Mutational analysis of an antibody Fv modelled against a NEAT domain protein

The target was a NEAT domain-containing protein from Robinsoniella, possibly represented here by a single domain. Its sequence was: MNRIAKKLFAAGLAGSMTLSMGLTAFAAEQQGPFDAKLYKTGTTTLSMGDGALLDAVYTETSGGIQVTVNVDEGFKAYGMSGSLTKVYMDTDGDGVINKDVNVVADRDGNDKTDALIFTYTGPVSDTENLKIKGDFTISVLNFMPMNSIGDLVIENHAK

The starting antibody Fv had the sequence: VH: EVQLVESGGVVVQPGGSLRLSCAASGFTFSDYFMSWVRQAPGKGLEWVSLITPEGDTTYYADSVKGRFTISRDNSKNSLYLQMSSLRAEDTALYYCASDGYLEGGNYLFGMTVWGKGTTVTVSS VL: DIQMTQSPSSLSASVGDRVTITCQASQVIYDVLNWYQQKPGKAPKLLIYDIDSLYTGVPSRFSGSGSGTDFTFTISSLQPEDIATYYCQQMYEFPYTFGPGTKVDIK

The site comprised two main stretches of the target, L46 to G51 and Y78 to M80, together with K40 and a strand segment around M144 to N147. Antibody residues carry the prefix H: (heavy) or L: (light) and are numbered sequentially along each chain; unprefixed residues belong to the target. All structures and effects were computed, and none was measured experimentally. Each mutant was made from, and compared with, the best design so far, termed the parent sequence.

The first mutation was Y to Q at position H:59, in CDR-H2, where the tyrosine lay against M80. The variant showed essentially unchanged predicted binding and was not retained. The glutamine made no stable contact, while a backbone hydrogen bond appeared between H:Y107 and P145. Either the lost contact mattered little or the new bond offset it.

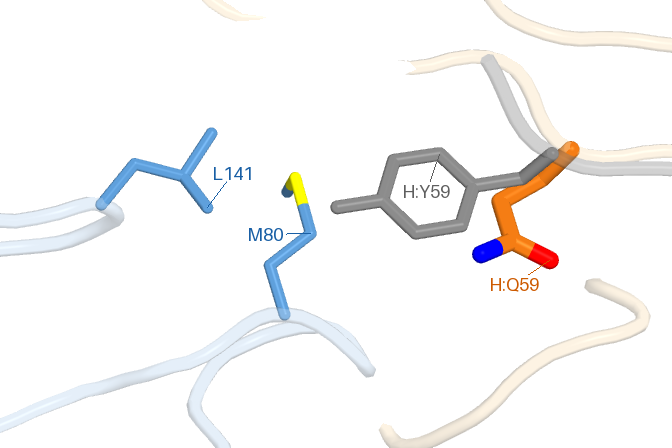
Y to Q at H:59 beside M80 and L141, with the old side chain gray, the new one orange and target residues blue. The close-ups each come from a single predicted structure, whose polar contacts are dashed; only those that persist from model to model count as bonds in the text.

The mutation F to L at position H:33 replaced a CDR-H1 ring that contacted M80 and M144. Modelled binding improved, and this mutant became the parent sequence. Leucine kept both contacts. H:Y107 gained the backbone bond to P145 but left M146, and H:F109 exchanged M80 for V140. A smaller hydrophobic residue may have fitted the two flexible methionines more comfortably.

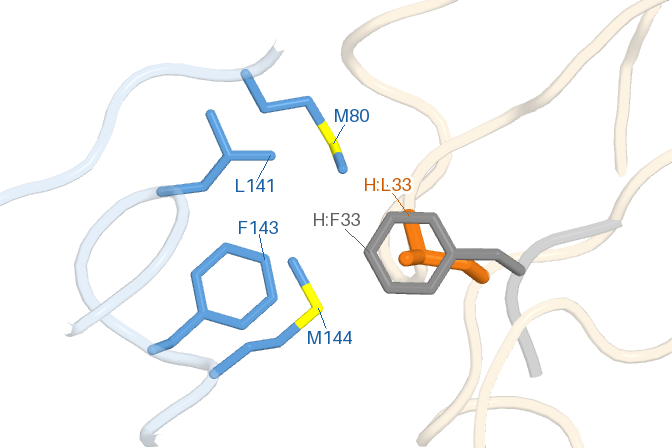
F to L at H:33 with M80, L141, F143 and M144.

The next mutant combined T to I at position H:52, I to A at L:51 and M to L at L:91. The original residues only grazed the target, H:T52 at L141, L:I51 at K40 and T45, and L:M91 at Y78 and G79. Per the model, the combination probably raised affinity, and all three mutations entered the parent sequence. H:I52 now packed against L141 and F143, and L:L91 against Y78, whereas L:A51 had no stable contact. CDR-H3 gained contacts along P145 to N147, while L:D31 and L:D50 lost some of theirs. Better coverage of hydrophobic side chains plausibly explained the gain, although no mutation could be credited individually.

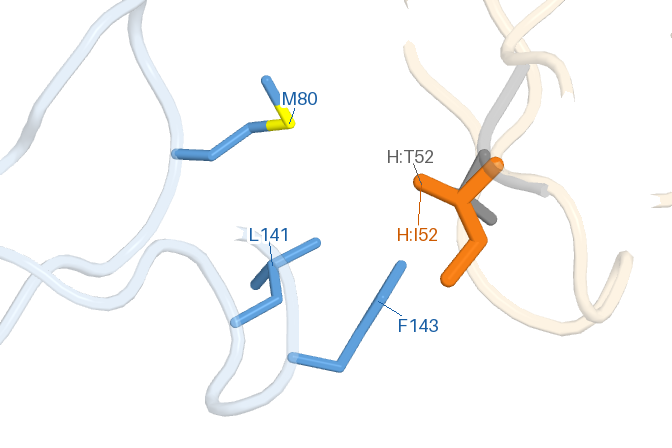
T to I at H:52 with M80, L141 and F143.

L to F at position H:33 was then combined with D to P at L:50 and Y to W at L:92. The leucine had contacted M80 and M144, the aspartate had hydrogen bonded to Y78, and the tyrosine backbone to G79. This variant showed reduced predicted binding and was discarded. H:F33 touched the same methionines, and L:W92 added contacts with M48, F75, A77 and the Y78 backbone, but proline lost the bond to Y78. That loss and the return of the less favored phenylalanine may both have contributed.

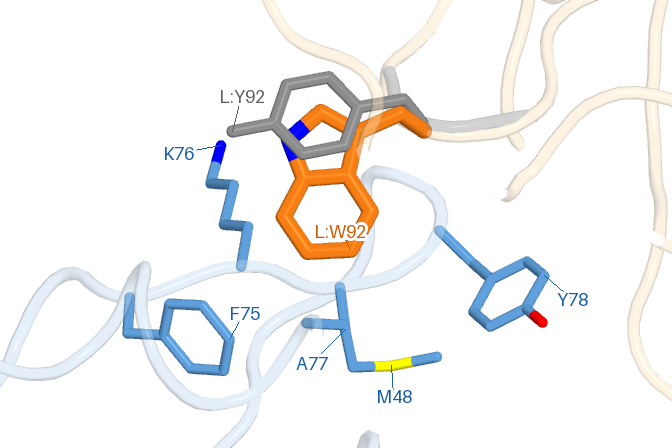
Y to W at L:92 with M48 and F75 to Y78.

Another mutant carried L to Y at position H:102, Y to W at L:30 and D to N at L:50. H:L102 had only brushed P145, L:Y30 had covered L46, S47, M48, D50 and G51 while hydrogen bonding to D50, and L:D50 had bonded to Y78. The computed result was a loss of binding relative to the parent sequence. H:Y102 remained peripheral and L:N50 kept its bond, but L:W30 lost D50 and G51, and H:I52 left F143. These losses offered a possible explanation, though the mutations were not separated.

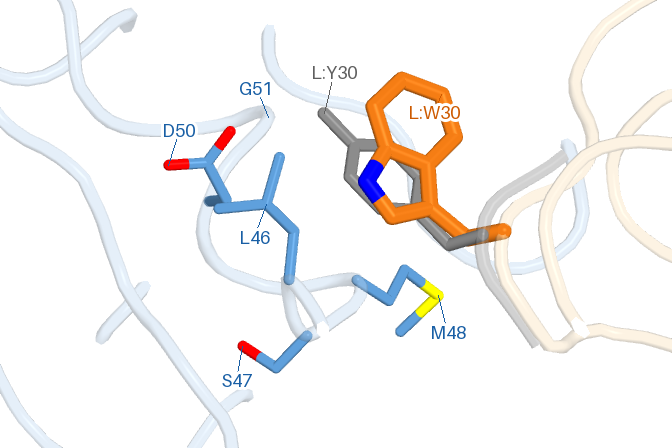
Y to W at L:30 with L46, S47, M48, D50 and G51.

P to F at position H:53, G to L at H:105 and Y to F at H:107 were introduced together. The proline had rested on F143 and the glycine had skimmed P145, while the tyrosine had contacted M144 and P145 and formed a backbone bond with the latter. According to the model, affinity probably changed little, and the parent sequence stood. H:F53 added M144, the H:L105 backbone bonded to N147, and H:F107 kept its backbone bond and M144 contact. H:N106 gained a hydrogen bond to N147 but lost its packing, and H:L33 left M80, so gains and losses may have cancelled.

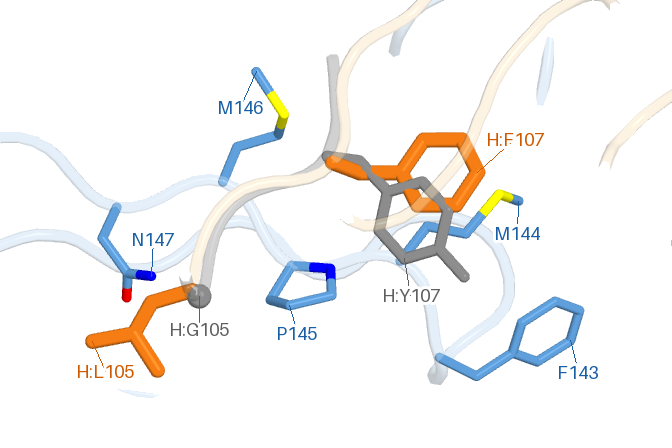
Y to F at H:107 and G to L at H:105 with F143 to N147.

The mutation N to R at position H:106 altered a CDR-H3 residue that lay against M146 and N147 and hydrogen bonded to the N147 backbone. The variant displayed weaker predicted binding and was set aside. Arginine preserved the bond but not the packing, and a new salt bridge between L:D52 and K40 did not compensate. The long, charged side chain probably fitted this strand less closely than the compact amide.

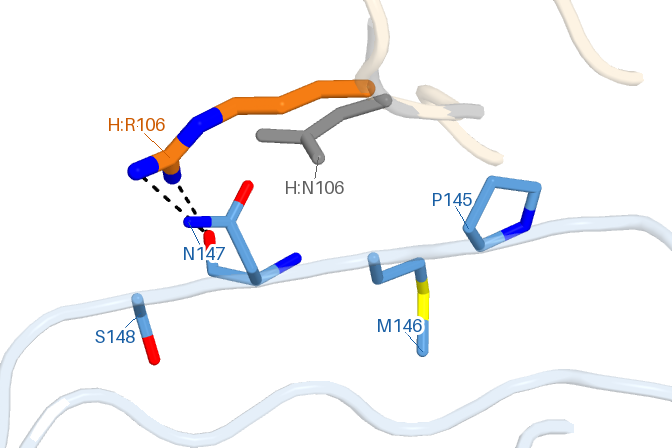
N to R at H:106 with P145 to S148.

Y to L at position L:96 removed a CDR-L3 tyrosine that both packed against Y78 and hydrogen bonded to its backbone. Modelled binding fell far below that of the parent sequence. Leucine made no lasting contact, and the H:I52 contact with F143 and H:Y107 packing against P145 also disappeared. Shorter and lacking a hydroxyl, leucine apparently could replace neither role of the tyrosine.

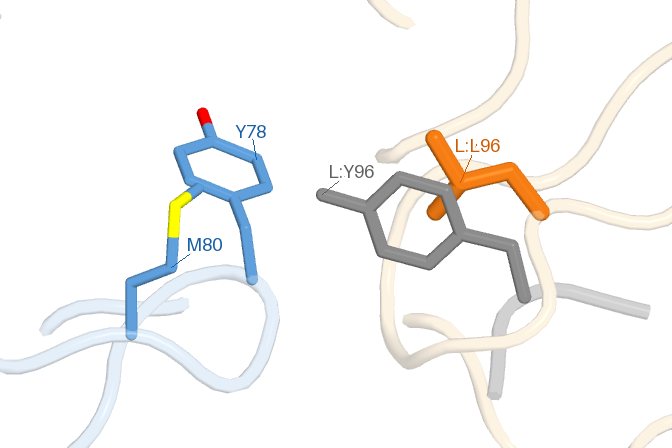
Y to L at L:96 with Y78 and M80.

Y to F at position H:107 was next tested alone, at the residue that contacted M144 and P145 and paired with the P145 backbone. The model indicated that affinity was probably unaltered, and the mutation was not kept. Phenylalanine retained M144 and the backbone bond, though not the packing against P145. H:N106 lost M146 but gained a hydrogen bond to N147. The hydroxyl at H:107 therefore seemed dispensable.

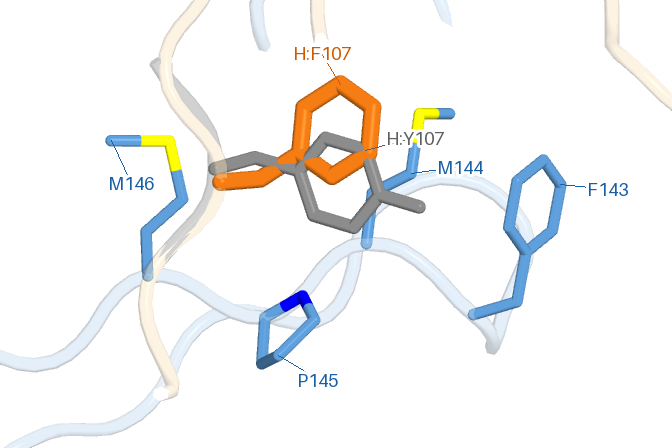
Y to F at H:107 with F143 to M146.

A further mutant joined N to T at position H:106, Y to A at L:30 and Y to F at L:96. These residues had respectively engaged M146 and N147, the L46 to G51 stretch, and Y78, each with a hydrogen bond. The variant showed greatly reduced predicted binding and was rejected. Threonine held N147 but not M146, alanine scarcely reached L46 and S47, and phenylalanine contacted Y78 without bonding to it. The loss of a broad aromatic surface and both tyrosine hydrogen bonds was a likely cause, with individual shares unresolved.

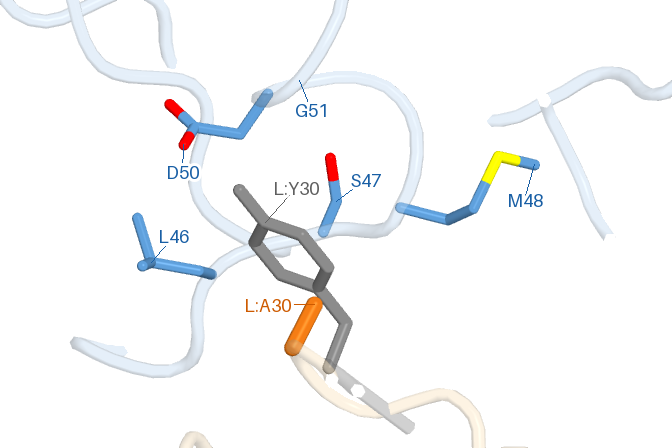
Y to A at L:30 with L46, S47, M48, D50 and G51.

N to H at position H:106 again replaced the asparagine that contacted M146 and N147 and bonded to the N147 backbone. Computed binding was weaker than for the parent sequence. Histidine made only glancing contact with P145 and N147, without the hydrogen bond, and H:I52 left F143. Like arginine, it may have been too bulky to sit closely against the strand.

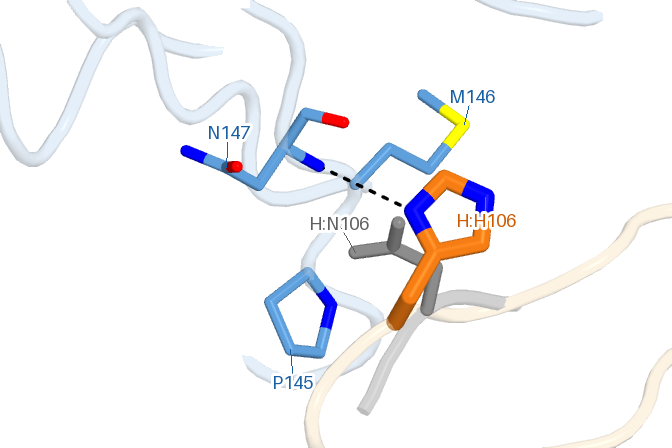
N to H at H:106 with P145, M146 and N147.

E to A at position L:93 shortened a CDR-L3 residue that only grazed G79. Per the model, this probably left affinity about the same, and the parent sequence was retained. Alanine made the same marginal contact, although H:F109 lost M80. The glutamate's charge appeared to contribute little.

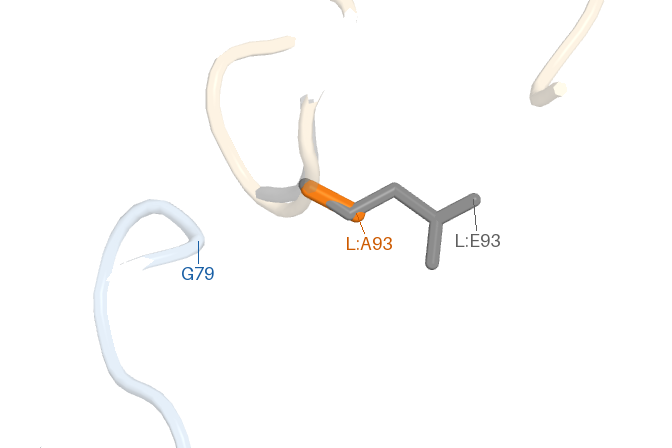
E to A at L:93 with G79.

The neighboring mutation, F to S at position L:94, removed a ring lying over G79 and M80. This variant showed far weaker predicted binding and was dropped. Serine had no stable contact, and both the L:D50 bond to Y78 and the H:I52 contact with F143 were lost. Glycine leaves the backbone accessible to a flat ring, and a small polar residue presumably could cover neither it nor the adjacent methionine.

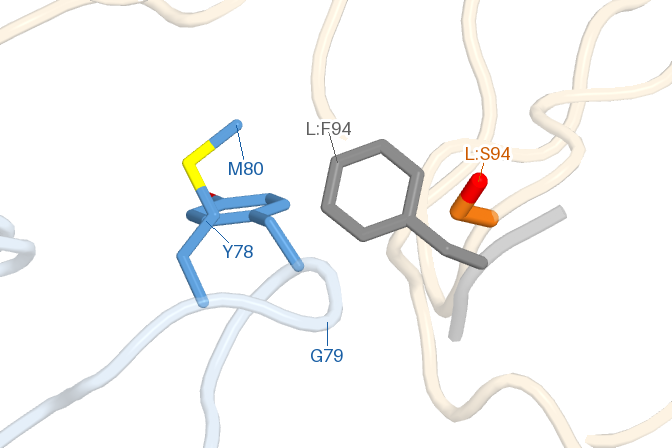
F to S at L:94 with Y78, G79 and M80.

L to F at position H:102 was combined with N to H at H:106 and Y to W at L:30. The leucine had brushed P145, the asparagine had engaged M146 and N147, and the tyrosine had spanned L46 to G51. Modelled binding showed a large loss relative to the parent sequence. H:F102 stayed peripheral, and H:H106 touched N147 without a hydrogen bond. L:W30 this time retained all the tyrosine's contacts, including the bond to D50. Histidine had been unfavorable alone and probably contributed, but the contacts did not fully explain the size of the drop.

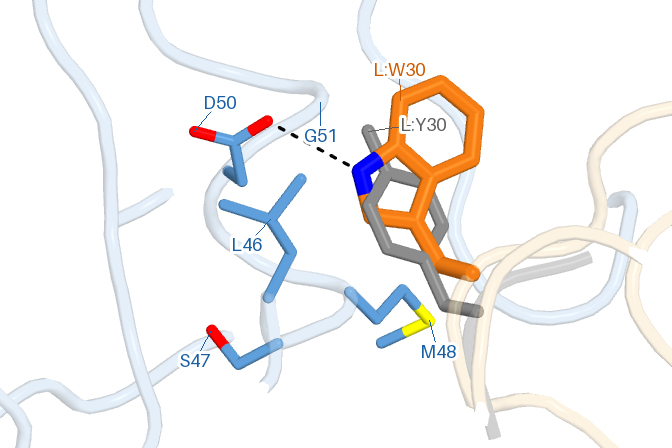
Y to W at L:30 with L46, S47, M48, D50 and G51.

The best design overall thus carried F to L at H:33, T to I at H:52, I to A at L:51 and M to L at L:91. It was predicted to bind far better than the starting antibody, with a confidently modelled interface. Its sequence was: VH: EVQLVESGGVVVQPGGSLRLSCAASGFTFSDYLMSWVRQAPGKGLEWVSLIIPEGDTTYYADSVKGRFTISRDNSKNSLYLQMSSLRAEDTALYYCASDGYLEGGNYLFGMTVWGKGTTVTVSS VL: DIQMTQSPSSLSASVGDRVTITCQASQVIYDVLNWYQQKPGKAPKLLIYDADSLYTGVPSRFSGSGSGTDFTFTISSLQPEDIATYYCQQLYEFPYTFGPGTKVDIK

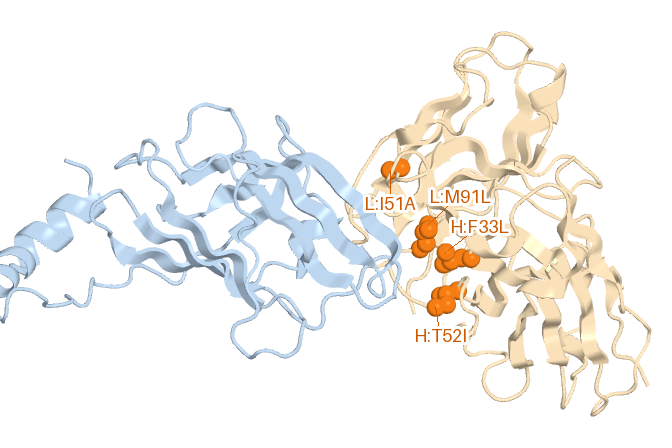
The final complex, with the target pale blue, the antibody pale orange and the side chains differing from the start as orange spheres.

Taken together, the predictions favored aromatic residues around Y78 to M80, namely a hydrogen-bonding tyrosine at L:96 and phenylalanine at L:94. They favored leucine over phenylalanine at H:33, against M80 and M144, and compact asparagine at H:106, beside M146 and N147. Support for isoleucine at H:52, leucine at L:91 and tyrosine at L:30 came only from combined mutations. Positions H:59 and L:93 tolerated the changes tested, and H:107 accepted either tyrosine or phenylalanine. The changes to avoid, on these predictions, were loss of the ring at L:94 or L:96 and larger residues at H:106.